User: One isoleucine on this target, an MPN domain-containing protein from Erysipelotrichaceae, sits where the second and third helices of an 82-residue minibinder converge. Here are the sequences.

Target: MSIIKVKELKVDERPREKALKHGVEKLSNVELLAVLLRCGYRGVSAIELADKLLTESEGLVSLFSMSFEELIKIKGISAIKALELMSVFELSKRSSFAKINNQPIFNNPDMVYAYLNKKIGLKKQEHFYVLYLNVKNQIIHEATVFVGTLNVSVVHPREVFKAAIQKHAAAIIVAHNHPSGSPEPSEQDLQLTKKLIESGKIIGIPIIDHIIVAQNNHFSFIENGLIQHEK

Starting binder: RDFLREIDRRMDRRLDRQFDRYGVDDPEERRELLRERKEFFRLLFIDDDDGDDDFDWKDDLDFFLESSERGIRWLLRLRRRR

The predicted pose of the binder on its target:
């Protein structure tokens, strides 16, 4: 393949110099890996080695799934380079940032409704579902809390808020489906929502909304004036 | 159990500081807010857990108290608006 060495590229084309001038976010995956690898080996540049790694692994996700033993079998990947790659993967894995970046950011209510309809809209029993959000409105955790006919006795604040504390949520969205197809809240839905709002106020984790999904319809408590938030 | 007493002691200390910071001076109100938060933490992490095997409570307590501080600020802001 290519015999082009990094130092033979124009300054603007070298990955390190490109990153300094324009930012790391402007680098391709190959260029990012080349910066990380620092150098190639005899006759192969860091860019060429990075391209080979991505091509042979069939992509970035597969590359970071490789074991130490698999990595060192690749020509040009020493034990030191393999450990460097694995360390980047491990740091990324420990950081919830990569998980958060792959989760939807809810910029508008329709995205929330579509997401929830996908998760619980076709369930044949009522499912009480909770989305746990960070300060950027990204999902950091989600769970079905209860399956069956909902009321204040079976959906306990513990089941909702224990995870909120453990996952460090800034806010939550609660939802459930109505298999009947009618999105209108029952009296039990109203009572449950009031109880959960009161619990959230104690610990400073607000209920952003309660959304009922009914296959092709939805009901938002906030849109219907049943939840009001202070600034 | 010794860790339950330690949890209570930390909650007393941290919540008293928060009450001082936000000007919650009425002794009866301080007792009620303290009781409310202790009961809720116990509900979330103590009354449902049955063993000493889960001594990883410090992070949960720290976040609970940090989050609860926002709830105290919000409560007081609502009272001032009334």

What surrounds that isoleucine?

Advisor: It is the target's I203, part of a greasy helical patch with F161, I165 and I202, bordered by the positive R158 and K162 and by the loop at G204. Every structure and outcome here is a computed prediction, with no binding measurements behind it.

User: Is L78A a favourable change for binding?

Advisor: Yes, it is predicted to be favourable. In the binder's helix 3, L78 rests against target E230, which alanine only grazes. Leucine probably gains little from a charged neighbour. Binder D48 also picks up a salt bridge to target K162. This mutant becomes the current lead.

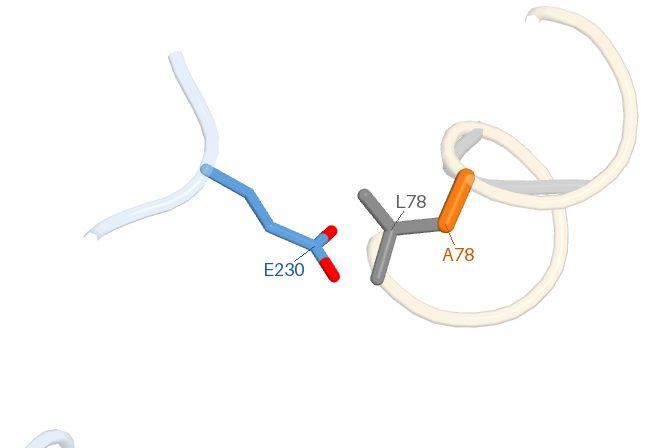
L78A beside target E230, with the old side chain gray, the new one orange and target residues blue. Dashes in these pictures mark polar contacts in a single prediction; the discussion ignores those that don't recur across predictions.

User: How does R70Y look?

Advisor: Very poor: predicted binding deteriorates sharply. R70, in helix 3, hydrogen-bonds to the backbone of target G204. With tyrosine there is no reliable placement of the binder. A rigid ring plausibly cannot replace arginine's long, flexible reach to a backbone carbonyl. R70 stays.

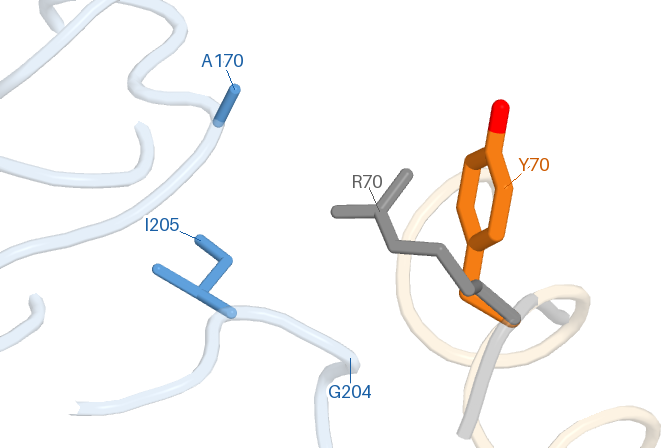
R70Y near target A170, G204 and I205.

User: If we introduced F63A, should we expect improvement?

Advisor: Yes, improvement is expected. F63, in helix 3, lies against target I165 and H168; alanine keeps only I165. Binder S68 loses its hold on target I203, but binder R21 pairs with target E58, and binder D56 and D59 reach target S28. Removing the ring may let the binder settle against more of the surface. F63A joins the current lead.

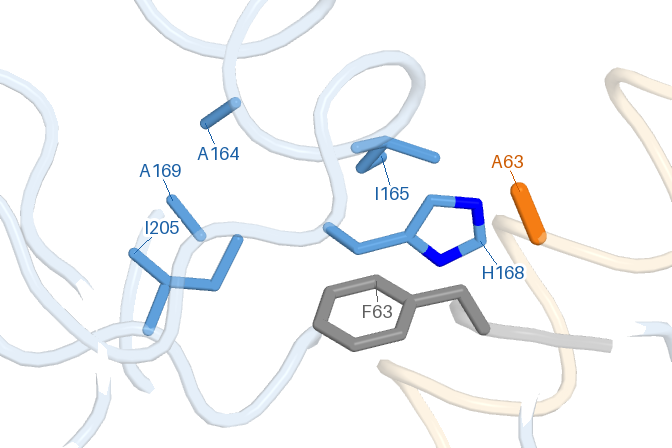
F63A near target I165, H168 and A169.

User: Hypothetically, would R21K, L44P and R70M together make the binder worse or better?

Advisor: Far worse, in the prediction, with no dependable binding arrangement. Before the edits, R21 in helix 1 pairs with target E58, L44 in helix 2 leans on target R158 and F161, and R70 bonds to the backbone of target A169 and G204. Lysine keeps the charge, but proline can break a helix and methionine's side chain cannot donate hydrogen bonds. The blame cannot be divided, and all are dropped.

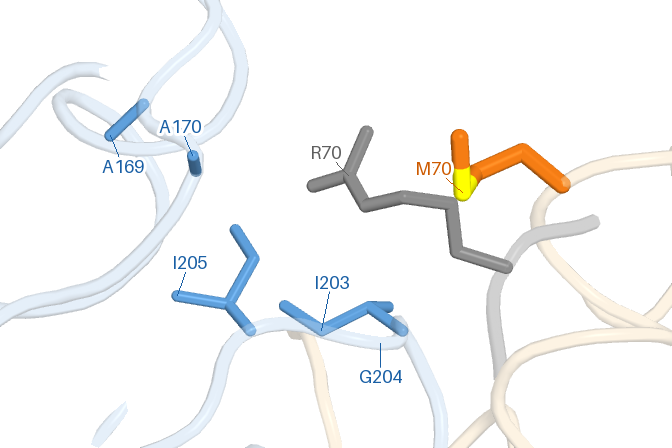
R70M near target A169, A170 and G204.

User: Should I expect S67A to boost binding?

Advisor: No, expect essentially no change. S67, in helix 3, touches target I203 and hydrogen-bonds to its backbone. Alanine loses the bond but keeps the contact, suggesting that a small side chain is enough. The current lead keeps serine.

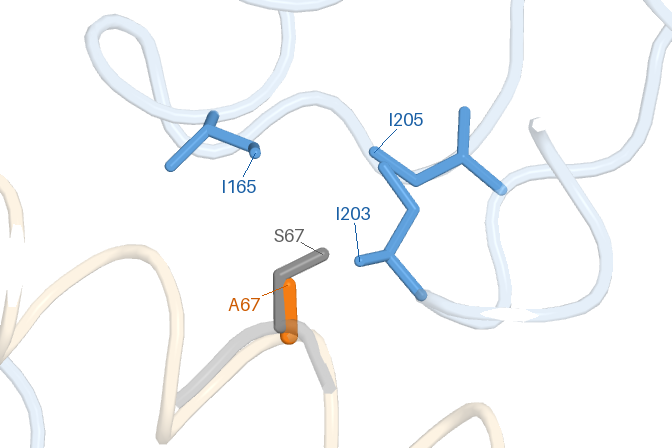
S67A among target I165, I203 and I205.

User: Is W74R favourable?

Advisor: No, it is predicted to be unfavourable. W74, in helix 3, covers target G204 and P206. Arginine still touches P206 and bonds to the G204 backbone, but binder R70 loses its own bond there. In this mutant, the arginines may compete for one acceptor. The current lead is unchanged.

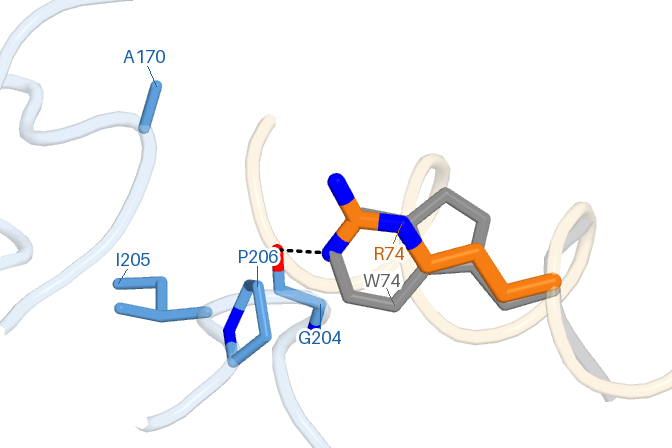
W74R beside target G204, I205 and P206.

User: How do F40M and D49P look together?

Advisor: Promising: modelled binding improves. In helix 2, methionine meets the same target residues as F40, namely S199, I202 and I203. Loop residue D49 has no lasting contact, and proline just brushes target R158. Binder L44 and S68 gain contact with target I203 while F64 and S67 stop packing against it, and R37 loses its bond to target I202. Flexible methionine may ease this repacking, or proline may stiffen the loop; neither is tested alone. Both are carried forward.

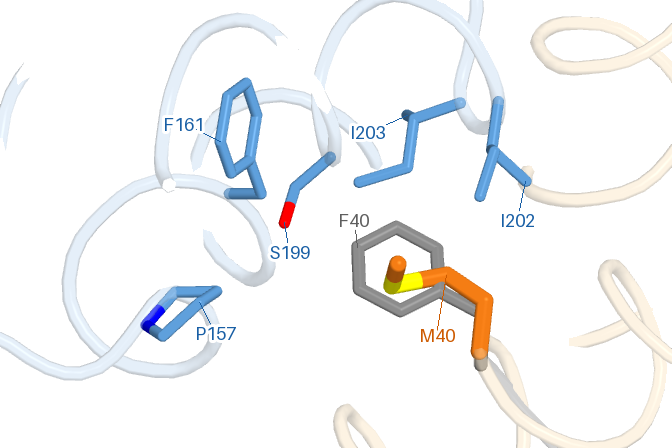
F40M among target S199, I202 and I203.

User: If we introduced E36W, should the binder improve?

Advisor: No, expect a steep decline. E36, in helix 2, lies against target I202, and with tryptophan the binder finds no convincing position. Although isoleucine is a greasy partner, the large ring may simply not fit. E36 stays.

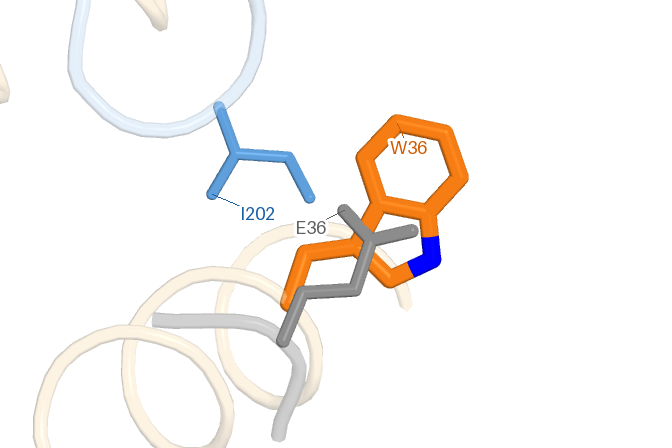
E36W beside target I202.

User: Would S67W make it worse or better?

Advisor: Much worse, as computed. Serine's bond to the target I203 backbone gives way to a complex with no trustworthy arrangement. Since alanine is tolerated without that bond, crowding is the likelier cause. The edit is discarded.

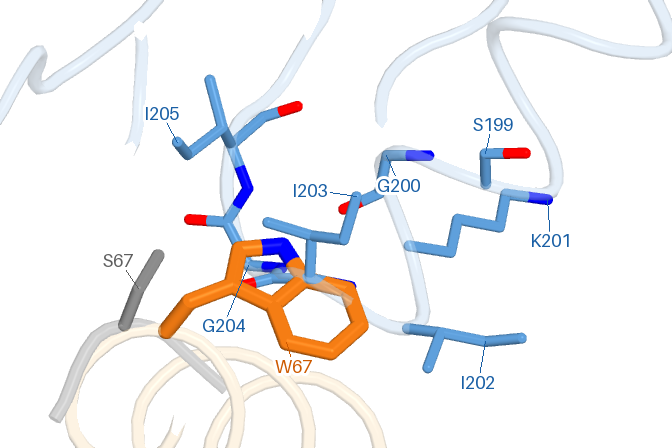
S67W near target I202, I203, G204 and I205.

User: Should I expect a boost from L43I with S68Y?

Advisor: No, expect a decline. In helix 2, I43 keeps leucine's backbone bond to target R158 but loses target H156. In helix 3, S68 touches target I203 and bonds to it backbone to backbone, whereas tyrosine lies against target G204. Binder S67 and R70 lose their bonds to this stretch, and W74 loses G204. Gains elsewhere, including salt bridges to target R158 and D51, do not compensate. Tyrosine may push the helix away, though L43I could contribute. Neither is kept.

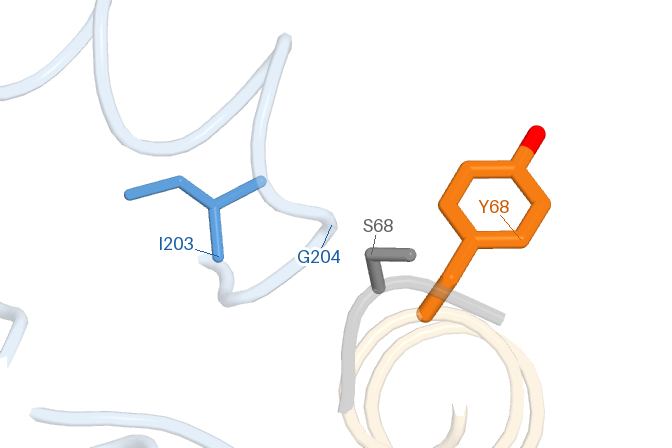
S68Y beside target I203 and G204.

User: Is the combination of L34V, W74R and L76A favourable?

Advisor: Yes, the prediction is favourable. Position 34 in helix 2 and position 76 in helix 3 have no stable target contact before or after. R74 gives up tryptophan's packing on target G204 and I205, keeps P206 and bonds to the G204 backbone. This time binder R70 keeps its bond, and R37 regains the target I202 backbone. W74R alone hurt an earlier lead, so context seems to matter, but the contacts do not single out a cause. All three enter the current lead.

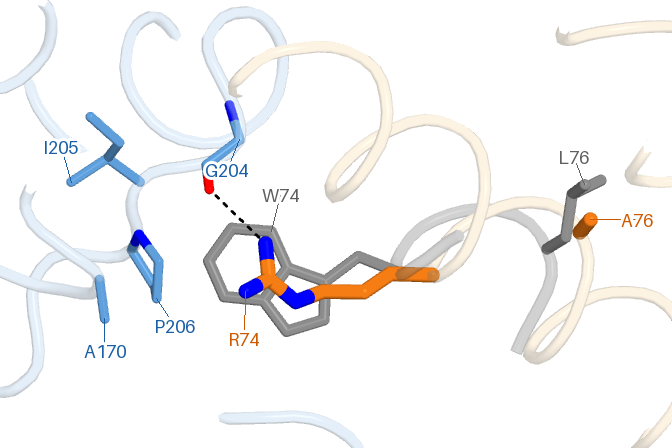
W74R and L76A, with target G204, I205 and P206.

User: How do E36R, D53F and S68T look?

Advisor: Poor; predicted binding deteriorates. R36 touches target I202 as glutamate does, loop position 53 stays uninvolved, and T68 keeps the backbone bond to target I203 while adding packing. Binder D59 loses target S28. These small shifts hardly explain the decline, and the mutant is set aside.

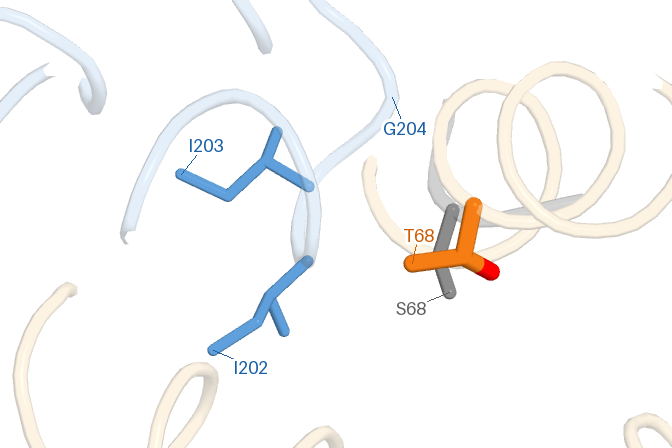
S68T beside target I202, I203 and G204.

User: If we introduced R14Y and F45L, should we expect improvement?

Advisor: No, a large decline is expected, with no credible docking. R14, in helix 1, lies against target E58 and bonds to its backbone. F45, in helix 2, spans target K162, I165 and Q166. Tyrosine removes a positive charge beside an acid, and leucine offers less surface than the ring. Either could be responsible, and neither is kept.

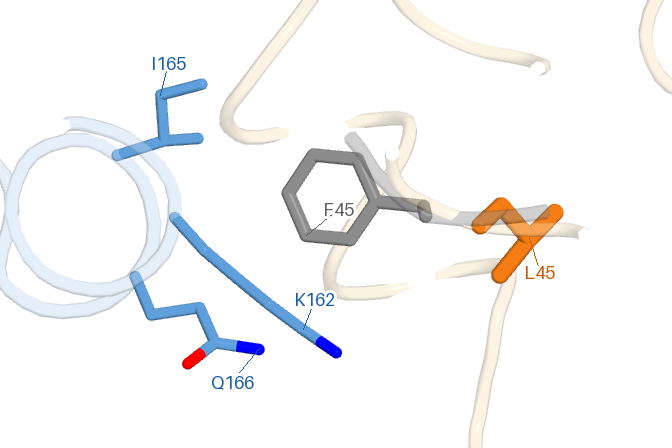
F45L near target K162, I165 and Q166.

User: Would F45T alone make it worse or better?

Advisor: Worse, by the prediction. Threonine holds none of the ring's contacts. Binder L43 gains target P157, but L44 loses target F161, D60 loses target Q166 and A63 loses target I165. The broad ring apparently anchors its neighbours too, so F45 stays.

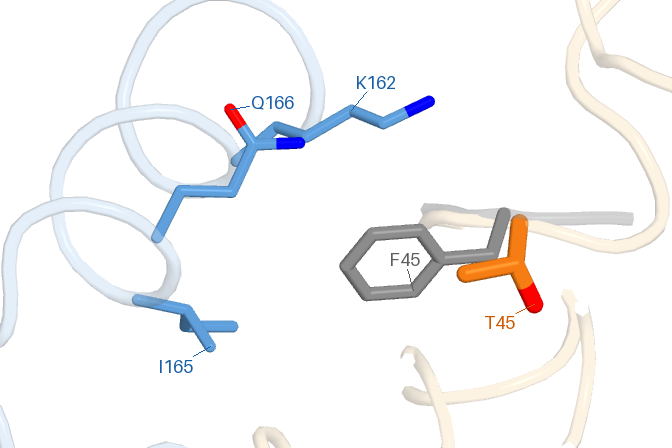
F45T facing target K162, I165 and Q166.

User: Should I expect R10K with E66Y to boost binding?

Advisor: No, expect about the same. R10, in helix 1, only skims target D51, and lysine has no persistent contact. In helix 3, tyrosine rests on target V61 as E66 does, so the ring seems to add little. Binder R81 loses its bond to the target K231 backbone. The current lead stands.

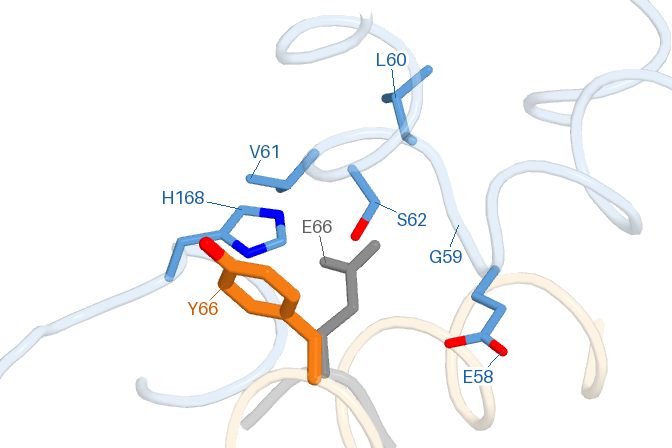
E66Y near target G59, V61 and S62.

User: Is S68A favourable?

Advisor: It is predicted to be neutral. Alanine preserves the bond to target I203, which runs between backbones and needs no hydroxyl. Binder R37 loses its bond to target I202 at no evident cost. Serine stays.

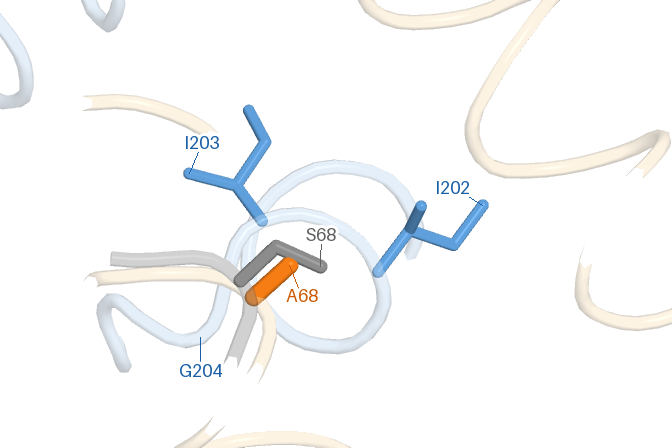
S68A beside target I202, I203 and G204.

User: How does D59Q look?

Advisor: Unremarkable, with modelled binding about unchanged. D59, in helix 3, touches target S28 and N29 and bonds to the side chain and backbone of N29. Glutamine keeps the N29 packing and side-chain bond but loses the rest. Binder R14 also loses its bond to target E58, and E66 leaves target V61. A neutral polar group seems adequate here, but the current lead keeps aspartate.

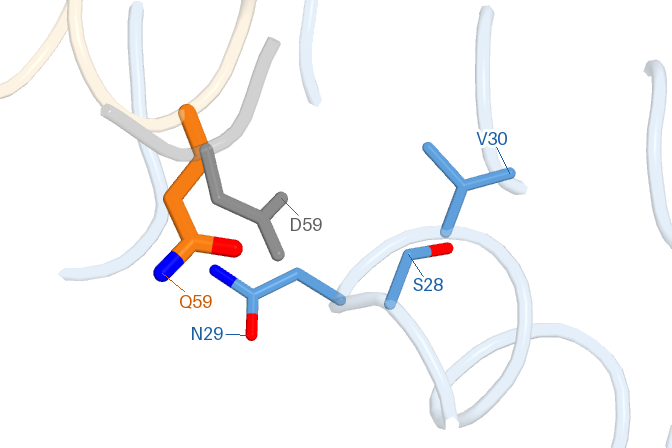
D59Q beside target S28, N29 and V30.

User: If we introduced D60T, should the binder improve?

Advisor: No, expect no meaningful change. D60, in helix 3, hydrogen-bonds to target Q166, while threonine makes no regular contact. Binder F45 also loses target Q166, and A63 loses target I165. The bond may be worth little because water can replace it. The edit is not adopted.

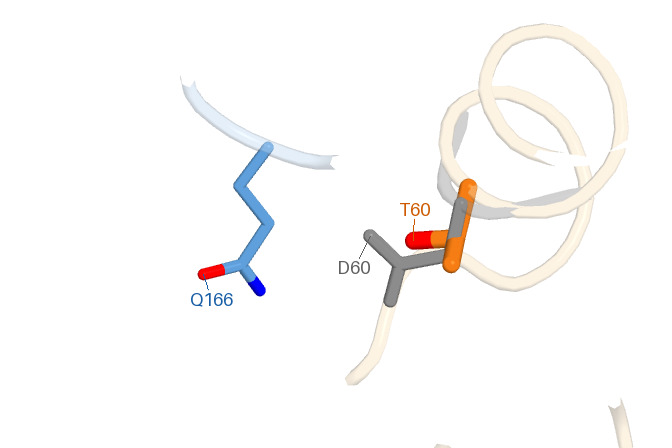
D60T near target Q166.

User: Which design comes out best overall?

Advisor: The one carrying L34V, F40M, D49P, F63A, W74R, L76A and L78A. It is predicted to bind far better than the start, with a confidently modelled interface.

Final binder: RDFLREIDRRMDRRLDRQFDRYGVDDPEERRELVRERKEMFRLLFIDDPDGDDDFDWKDDLDAFLESSERGIRRLARARRRR

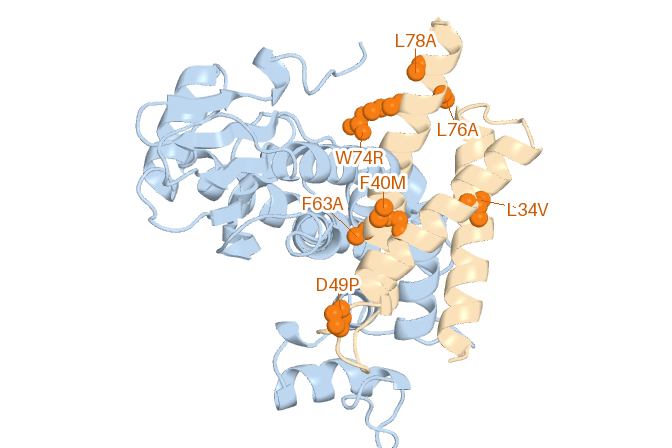
The final complex, with the target pale blue, the binder pale orange and side chains that differ from the start as orange spheres.

User: What does this target want from a binder?

Advisor: The predictions favour nonpolar side chains from helix 2 over the target's greasy patch: M40 on I202 and I203, L44 on F161 and I203, and the broad ring of F45 across K162, I165 and Q166.

Helix 3 does best with small residues where it comes close: alanine at binder position 63, and serine or alanine at 67 and 68, beside target I203. Binder R70 supplies hydrogen bonds to the target backbone at A169 and G204. Arginine at 74 can join it, though it is favoured only in combination with other edits.

Around the rim, the best design matches charges, with binder R14, R17 and R21 at target E58 and binder D48 at target K162, although their separate value is untested. Binder positions 59, 60 and 66 appear more forgiving.

The predictions argue against tryptophan at binder positions 36 and 67, replacing R70, and shrinking F45. Proline at 44 and tyrosine at 68 also merit caution, though each appears only alongside other edits.